Scientist: What surface does this antibody Fv cover on its target, small ribosomal subunit protein uS12 from Rickettsia bellii?

The target sequence: MPTYNQLVRFKRKSKVRKTKSPALEANPFKSGVCLVVKTVTPKKPNSALRKVATVRLSNKRTVNVYIPGEKHSVKEHDRVLVRGGQVPDLPGVKYHVVLGAYDIAGVKGRKQGRSRYGAPRKQVVATKK

The starting design: VH: EVQLVQSGAEVKKPGSSVKVSCKASGGTFSNYEISWVRQAPGQGLEWMGAIIPGYAFTNYAQKFQGRVTITADESTSTAYMELSSLRSEDTAVYYCARRQSRSEALAYWGQGTLVTVSS VL: NFMLTQPHSVSESPGKTVTISCTRSSGDEELLGYQWYQQRPGSAPTTVIYEDNKRPSGVPDRFSGSIDSSSNSASLTISGLKTEDEADYYCQSYILDSDTRIFGGGTKLTVL

Colleague: It covers strands and adjoining loops. The heavy chain lies over a hydrophobic patch, target F29, L81 and V98, and the loop around target Y102 and D103. The light chain faces basic target R56 and K60, and both chains meet target R79. Numbering is sequential along each chain. Every structure and binding verdict here is computed, not measured. Each round is compared with the best design so far, the template.

Scientist: With light-chain Y94→L, is binding tightened or loosened?

Colleague: Seemingly neither, as modelled. Leucine still rests against target R79 but lacks tyrosine's hydrogen bond to it, suggesting that bond is dispensable here. The starting design remains the template.

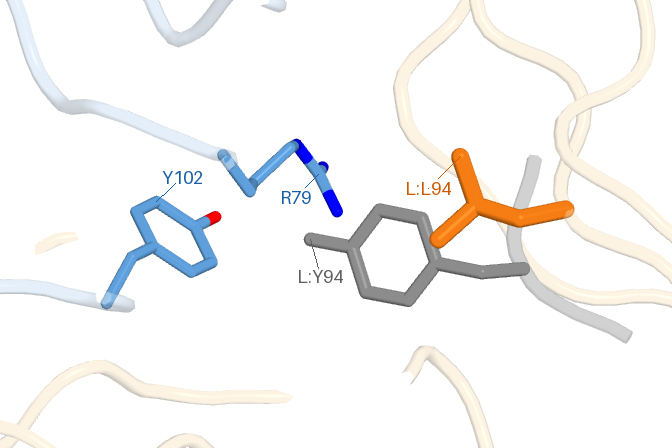
Light-chain Y94→L, with the old side chain gray, the new one orange, and target R79 and Y102 blue. The close-ups each come from a single predicted structure, whose polar contacts are dashed; the description keeps to bonds found in a majority of the models.

Scientist: Weaker or stronger: the binder with heavy-chain A56→L/R99→Y and light-chain L96→K?

Colleague: Far weaker in the prediction, with no reliable pose. Heavy-chain A56 has no stable contact, but the other swaps remove heavy-chain R99's salt bridge to target D103 and put a charge where leucine meets target V33 and S58. Either could hurt.

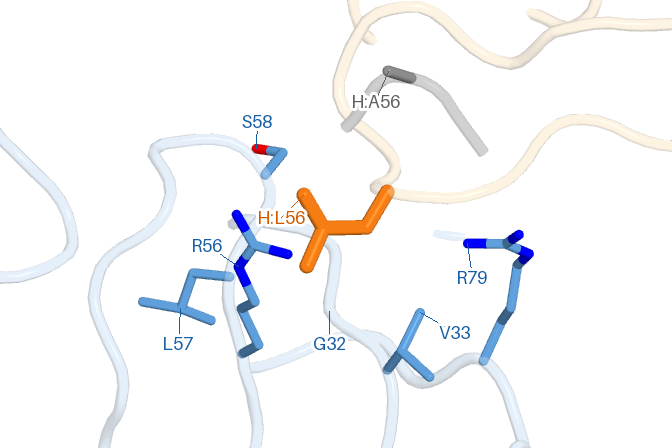
Heavy-chain A56→L, old binder overlaid on the new pose, with target V33, R56 and R79.

Scientist: Judge the heavy-chain Y55→L variant: does binding drop?

Colleague: Yes, predicted binding drops. Tyrosine covers target F29, L81, V98 and A101 and hydrogen-bonds to the target L99 backbone. Leucine reaches only V98, so hydrophobicity alone seems insufficient for this patch.

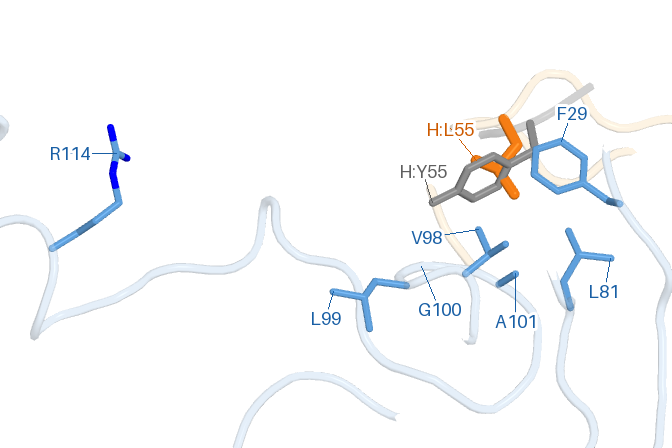
Heavy-chain Y55→L with target F29, L81, V98 and A101.

Scientist: What's the effect of light-chain D97→N?

Colleague: Negative, as computed. Aspartate forms a salt bridge with target K60, while the similarly sized but neutral asparagine only grazes target S58 and K60. The lost charge pairing probably matters.

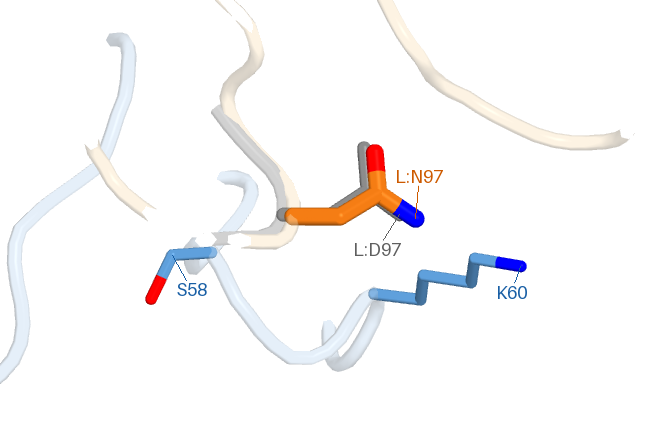
Light-chain D97→N with target S58 and K60.

Scientist: Pick the word for binding with light-chain D97→E: stronger or weaker?

Colleague: Weaker, the prediction says. Glutamate keeps the bridge to target K60, but the pose shifts: heavy-chain N31 leaves target A101, and heavy-chain Y55 leaves target L81. Keeping the charge is apparently not enough when the side chain lengthens.

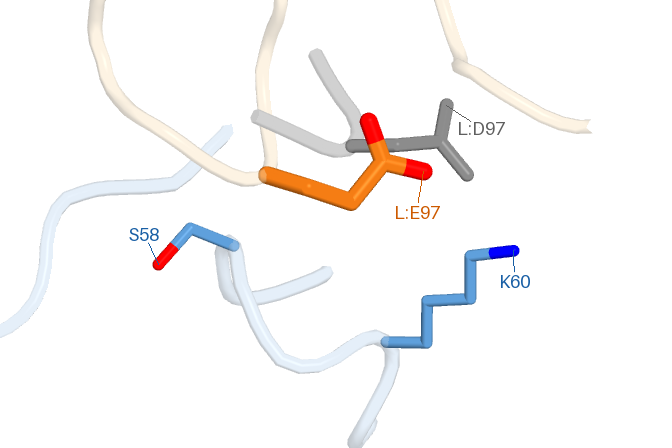
Light-chain D97→E with target S58 and K60.

Scientist: With heavy-chain N31→Q and light-chain D97→E, is binding tightened or loosened?

Colleague: Greatly tightened, by the look of the model, and this becomes the template. Glutamine keeps asparagine's contacts with target G100, A101 and Y102 and adds a hydrogen bond to the Y102 backbone, perhaps through its longer reach. Light-chain E97 touches target K60 without a salt bridge. Since that swap alone does worse, the gain points to glutamine.

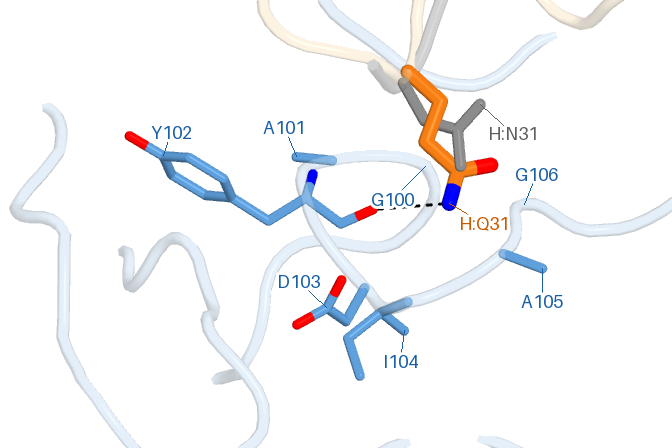
Heavy-chain N31→Q with the target loop from G100 to G106.

Scientist: Weaker or stronger with heavy-chain I52→A and light-chain E97→Q?

Colleague: Weaker, as predicted here. Isoleucine touches target A101 and Y102, the smaller alanine only Y102. Glutamine still lies against target K60 but has no complementary charge. The two effects cannot be separated.

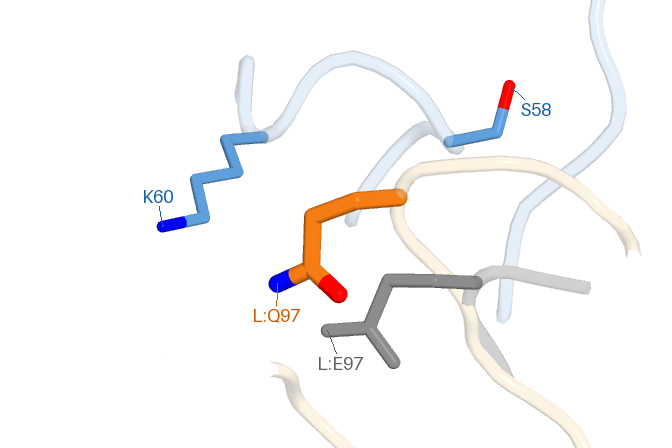
Light-chain E97→Q with target S58 and K60.

Scientist: Judge heavy-chain Q31→L/E104→Y with light-chain L32→Y: does binding drop?

Colleague: Yes, it is predicted to drop steeply, and no dependable pose emerges. Leucine's side chain cannot hydrogen-bond to the target Y102 backbone. Heavy-chain E104 gives up its salt bridge to target R79, which light-chain L32 also touches, so two tyrosines might crowd that site.

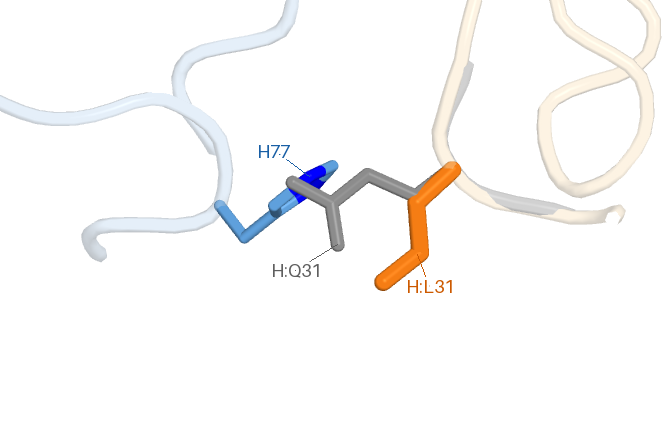
Heavy-chain Q31→L, old binder overlaid on the new pose, with target H77.

Scientist: What's the effect of heavy-chain Q31→N with light-chain R101→K?

Colleague: Negative, in the model. Asparagine loses the extra bond to the target Y102 backbone. Light-chain R101 has no lasting target contact, whereas lysine brings its positive charge near target R79 and may repel it.

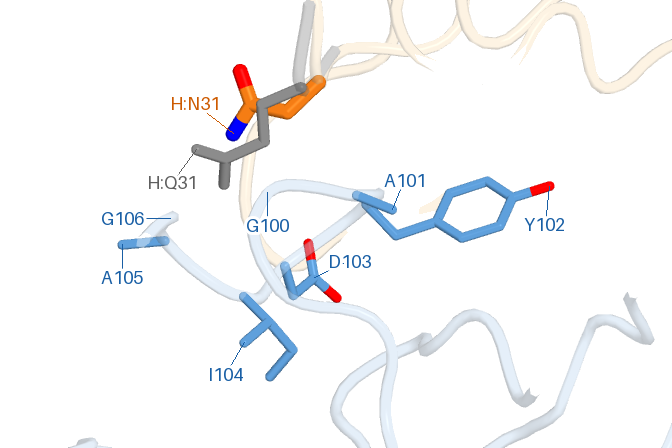
Heavy-chain Q31→N with target G100, A101 and Y102.

Scientist: Pick the word for heavy-chain R102→Y: stronger or weaker?

Colleague: Weaker, as computed. Arginine forms a salt bridge with target D78, hydrogen-bonds to the target S73 backbone and lies along target K75. Tyrosine loses those interactions, although it still touches target D78 and bonds to D103. The site seems to suit arginine's charge and reach.

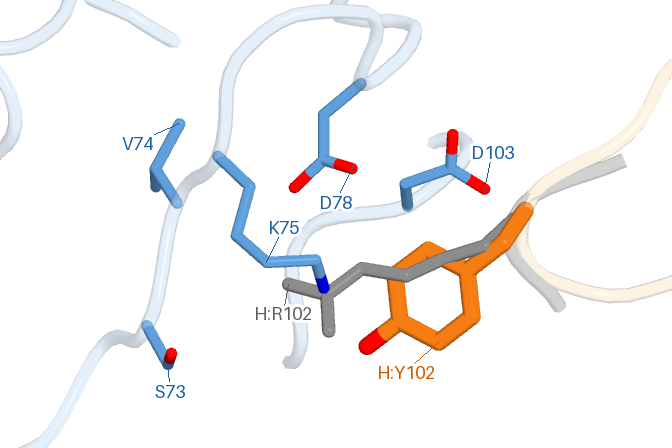
Heavy-chain R102→Y with target S73, K75, D78 and D103.

Scientist: With heavy-chain Q31→N and light-chain Y94→L, is binding tightened or loosened?

Colleague: Much loosened, going by the prediction. Asparagine loses target A101 and the extra Y102 bond, and leucine loses the bond to target R79. The light-chain swap is neutral in the first round, so its cost, if any, may depend on the surrounding sequence.

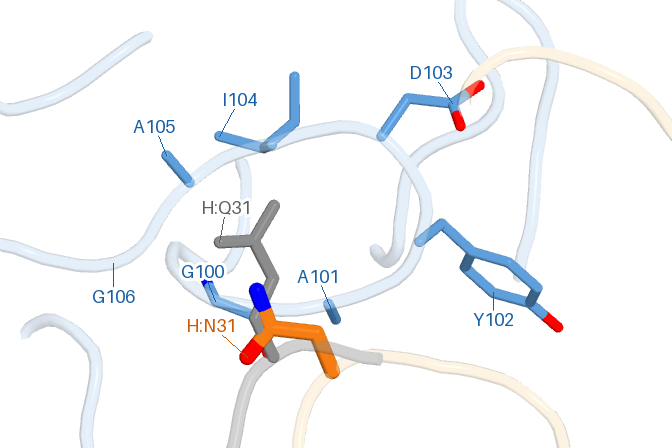
Heavy-chain Q31→N with the target loop around A101 and Y102.

Scientist: Weaker or stronger: heavy-chain Q31→N/A56→G with light-chain D99→L?

Colleague: Far weaker is the expectation, with the pose unresolved. Light-chain D99 hydrogen-bonds to target S31 and S58 and pairs with target R79, none of which a leucine side chain can do. Shortening heavy-chain Q31 or adding a flexible glycine could also contribute.

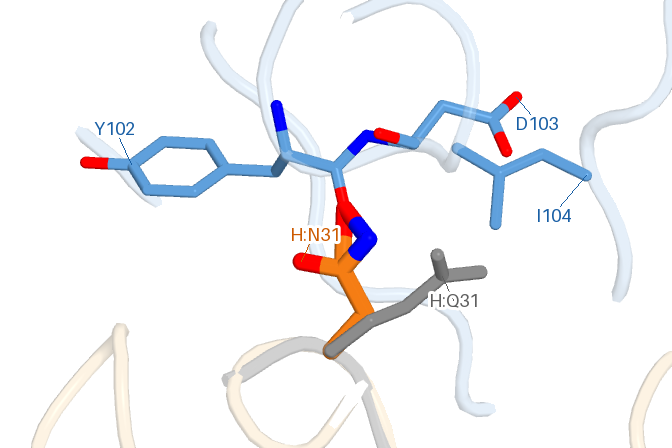
Heavy-chain Q31→N, old binder overlaid on the new pose, with target Y102, D103 and I104.

Scientist: Judge heavy-chain Y55→Q with light-chain D52→N/L96→F: does binding drop?

Colleague: No, predicted binding climbs slightly, and all three swaps enter the template. At light-chain 96, leucine touches only target S58, while phenylalanine spreads over target G32, V33, R56, L57 and S58. Heavy-chain Q55 keeps target F29, L81 and V98 but loses A101 and the L99 bond. Light-chain 52 has no stable contact either way. The broad ring plausibly helps, though this round does not isolate it.

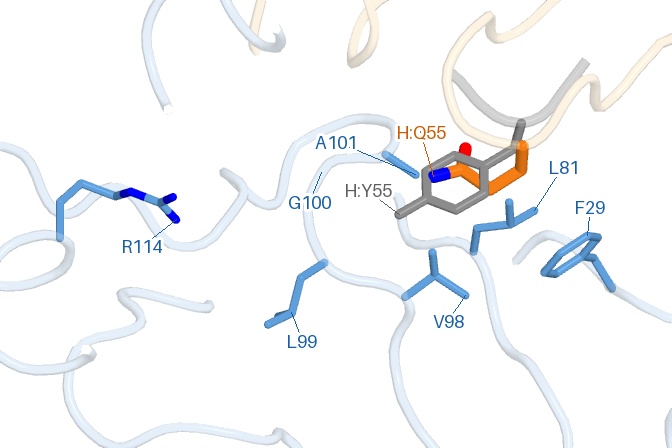
Heavy-chain Y55→Q with target F29, L81, V98 and L99.

Scientist: What's the effect of heavy-chain Q31→L/R99→Q with light-chain D99→T?

Colleague: Strongly negative, as modelled, with no trustworthy pose. The swaps remove the charges behind two salt bridges, heavy-chain R99 to target D103 and light-chain D99 to target R79, along with the amide beside target Y102. The blame may be shared.

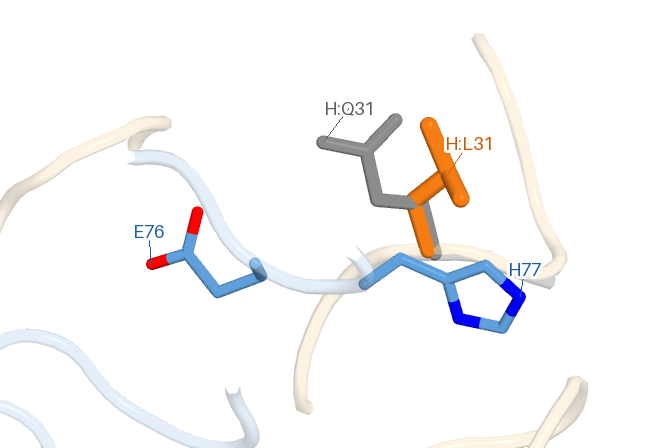
Heavy-chain Q31→L, old binder overlaid on the new pose, with target E76 and H77.

Scientist: Pick the word for heavy-chain Q55→F with light-chain Y94→W/F96→N: stronger or weaker?

Colleague: Weaker, by prediction. Heavy-chain F55 touches more of the target, including G100 and A101. However, light-chain W94 loses hydrogen bonds to target R79 and Y102, and light-chain N96 trades broad packing for a bond to target R79. Those losses may outweigh the added contact.

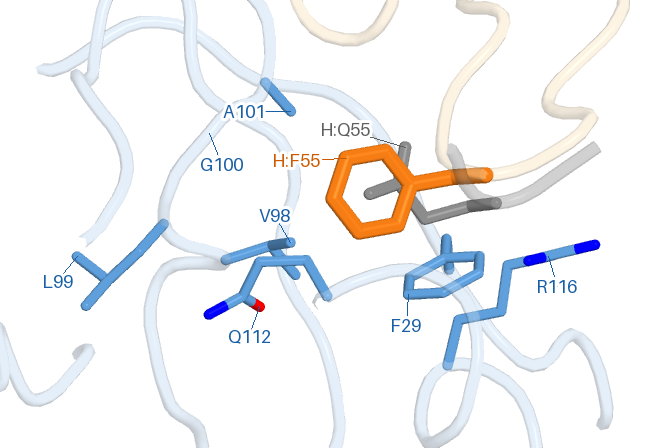
Heavy-chain Q55→F with target F29, V98, A101 and R116.

Scientist: With heavy-chain Q31→N and light-chain F96→L, is binding tightened or loosened?

Colleague: Sharply loosened, in the model. Leucine retains only target S58 from the ring's footprint, which supports a role for phenylalanine. Asparagine keeps both bonds to target Y102 this time, so those bonds may not fully explain the apparent preference for glutamine.

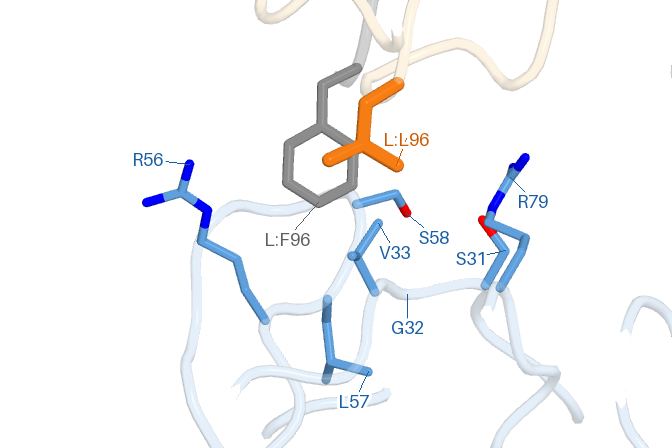
Light-chain F96→L with target G32, V33, R56, L57 and S58.

Scientist: Weaker or stronger: the binder with heavy-chain Q55→V/R99→Y?

Colleague: Far weaker, as computed. The short valine keeps target F29 but loses L81 and V98. Tyrosine replaces the salt bridge to target D103 with a hydrogen bond and leaves target Y102. Heavy-chain R102 also loses contacts, so the disturbance appears to spread.

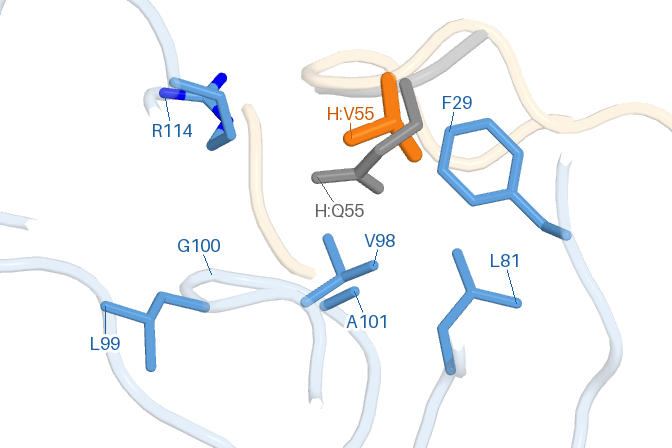
Heavy-chain Q55→V with target F29, L81, V98 and R114.

Scientist: Judge heavy-chain Y32→W/E104→Y with light-chain Y94→D: does binding drop?

Colleague: Yes, predicted binding drops a long way. Tryptophan settles against target Y102 and D103, where tyrosine only brushes Y102. But heavy-chain Y104 cannot form the salt bridge to target R79, and light-chain D94 loses hold of the target despite its charge. Placement around R79 seems to matter too.

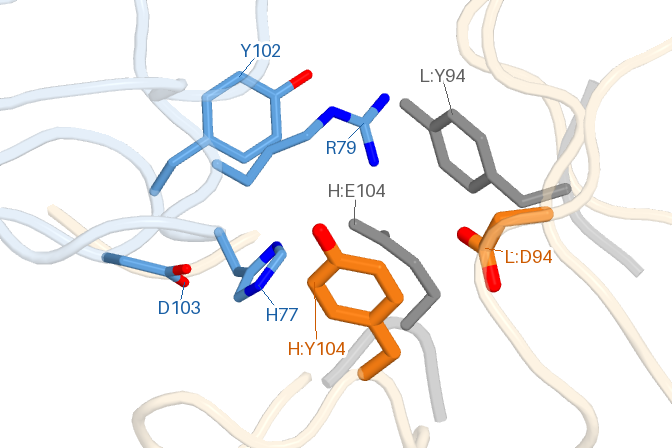
Heavy-chain E104→Y and light-chain Y94→D with target H77, R79, Y102 and D103.

Scientist: What's the effect of heavy-chain S101→L?

Colleague: Positive in the prediction, though slight, and the swap joins the template. Serine hardly reaches target D103, while leucine rests against it, probably filling a little spare space.

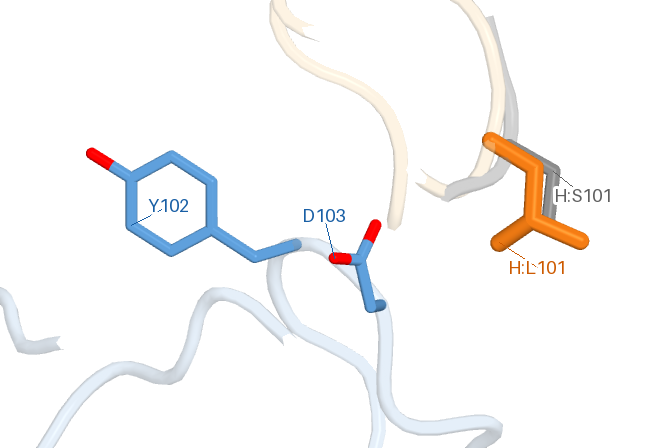
Heavy-chain S101→L, old binder overlaid on the new pose, with target Y102 and D103.

Scientist: Which design comes out best overall?

Colleague: That last template, carrying heavy-chain N31→Q/Y55→Q/S101→L and light-chain D52→N/L96→F/D97→E. It is predicted to bind far better than the start, with a confidently modelled interface.

Its sequence: VH: EVQLVQSGAEVKKPGSSVKVSCKASGGTFSQYEISWVRQAPGQGLEWMGAIIPGQAFTNYAQKFQGRVTITADESTSTAYMELSSLRSEDTAVYYCARRQLRSEALAYWGQGTLVTVSS VL: NFMLTQPHSVSESPGKTVTISCTRSSGDEELLGYQWYQQRPGSAPTTVIYENNKRPSGVPDRFSGSIDSSSNSASLTISGLKTEDEADYYCQSYIFESDTRIFGGGTKLTVL

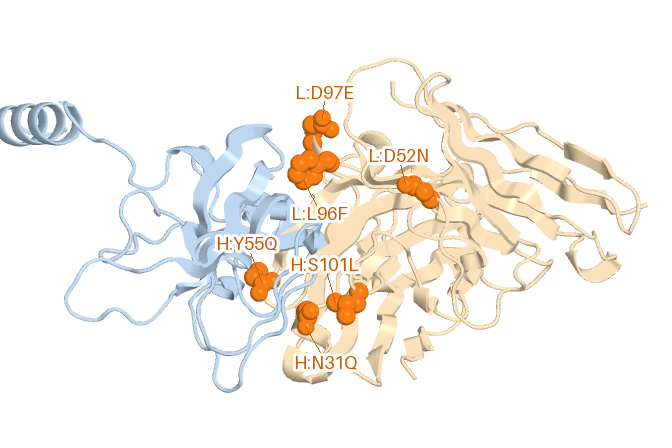
The final complex, target pale blue and binder pale orange, with side chains that differ from the start as orange spheres.

Scientist: So what does this target want from a binder?

Colleague: Along the target loop around Y102, the predictions favor heavy-chain glutamine at 31 for backbone hydrogen bonds, I52 for packing and, modestly, leucine at 101. They favor arginines at heavy-chain 99 and 102, paired with target D103 and D78. The hydrophobic patch takes heavy-chain F57 and a residue at 55 that spans target F29, L81 and V98, as glutamine and tyrosine do.

Around target R79, the favored designs keep acidic heavy-chain E104 and light-chain D99, with light-chain Y94 alongside. They lay an aromatic ring at light-chain 96 across the strands and face target R56 and K60 with light-chain E30 and an acid at 97.

The predictions argue against removing those charges, putting leucine or valine at heavy-chain 55, or shrinking light-chain F96. Many of these preferences rest on combined swaps, so they are less certain than the isolated ones at heavy-chain 31 and 102.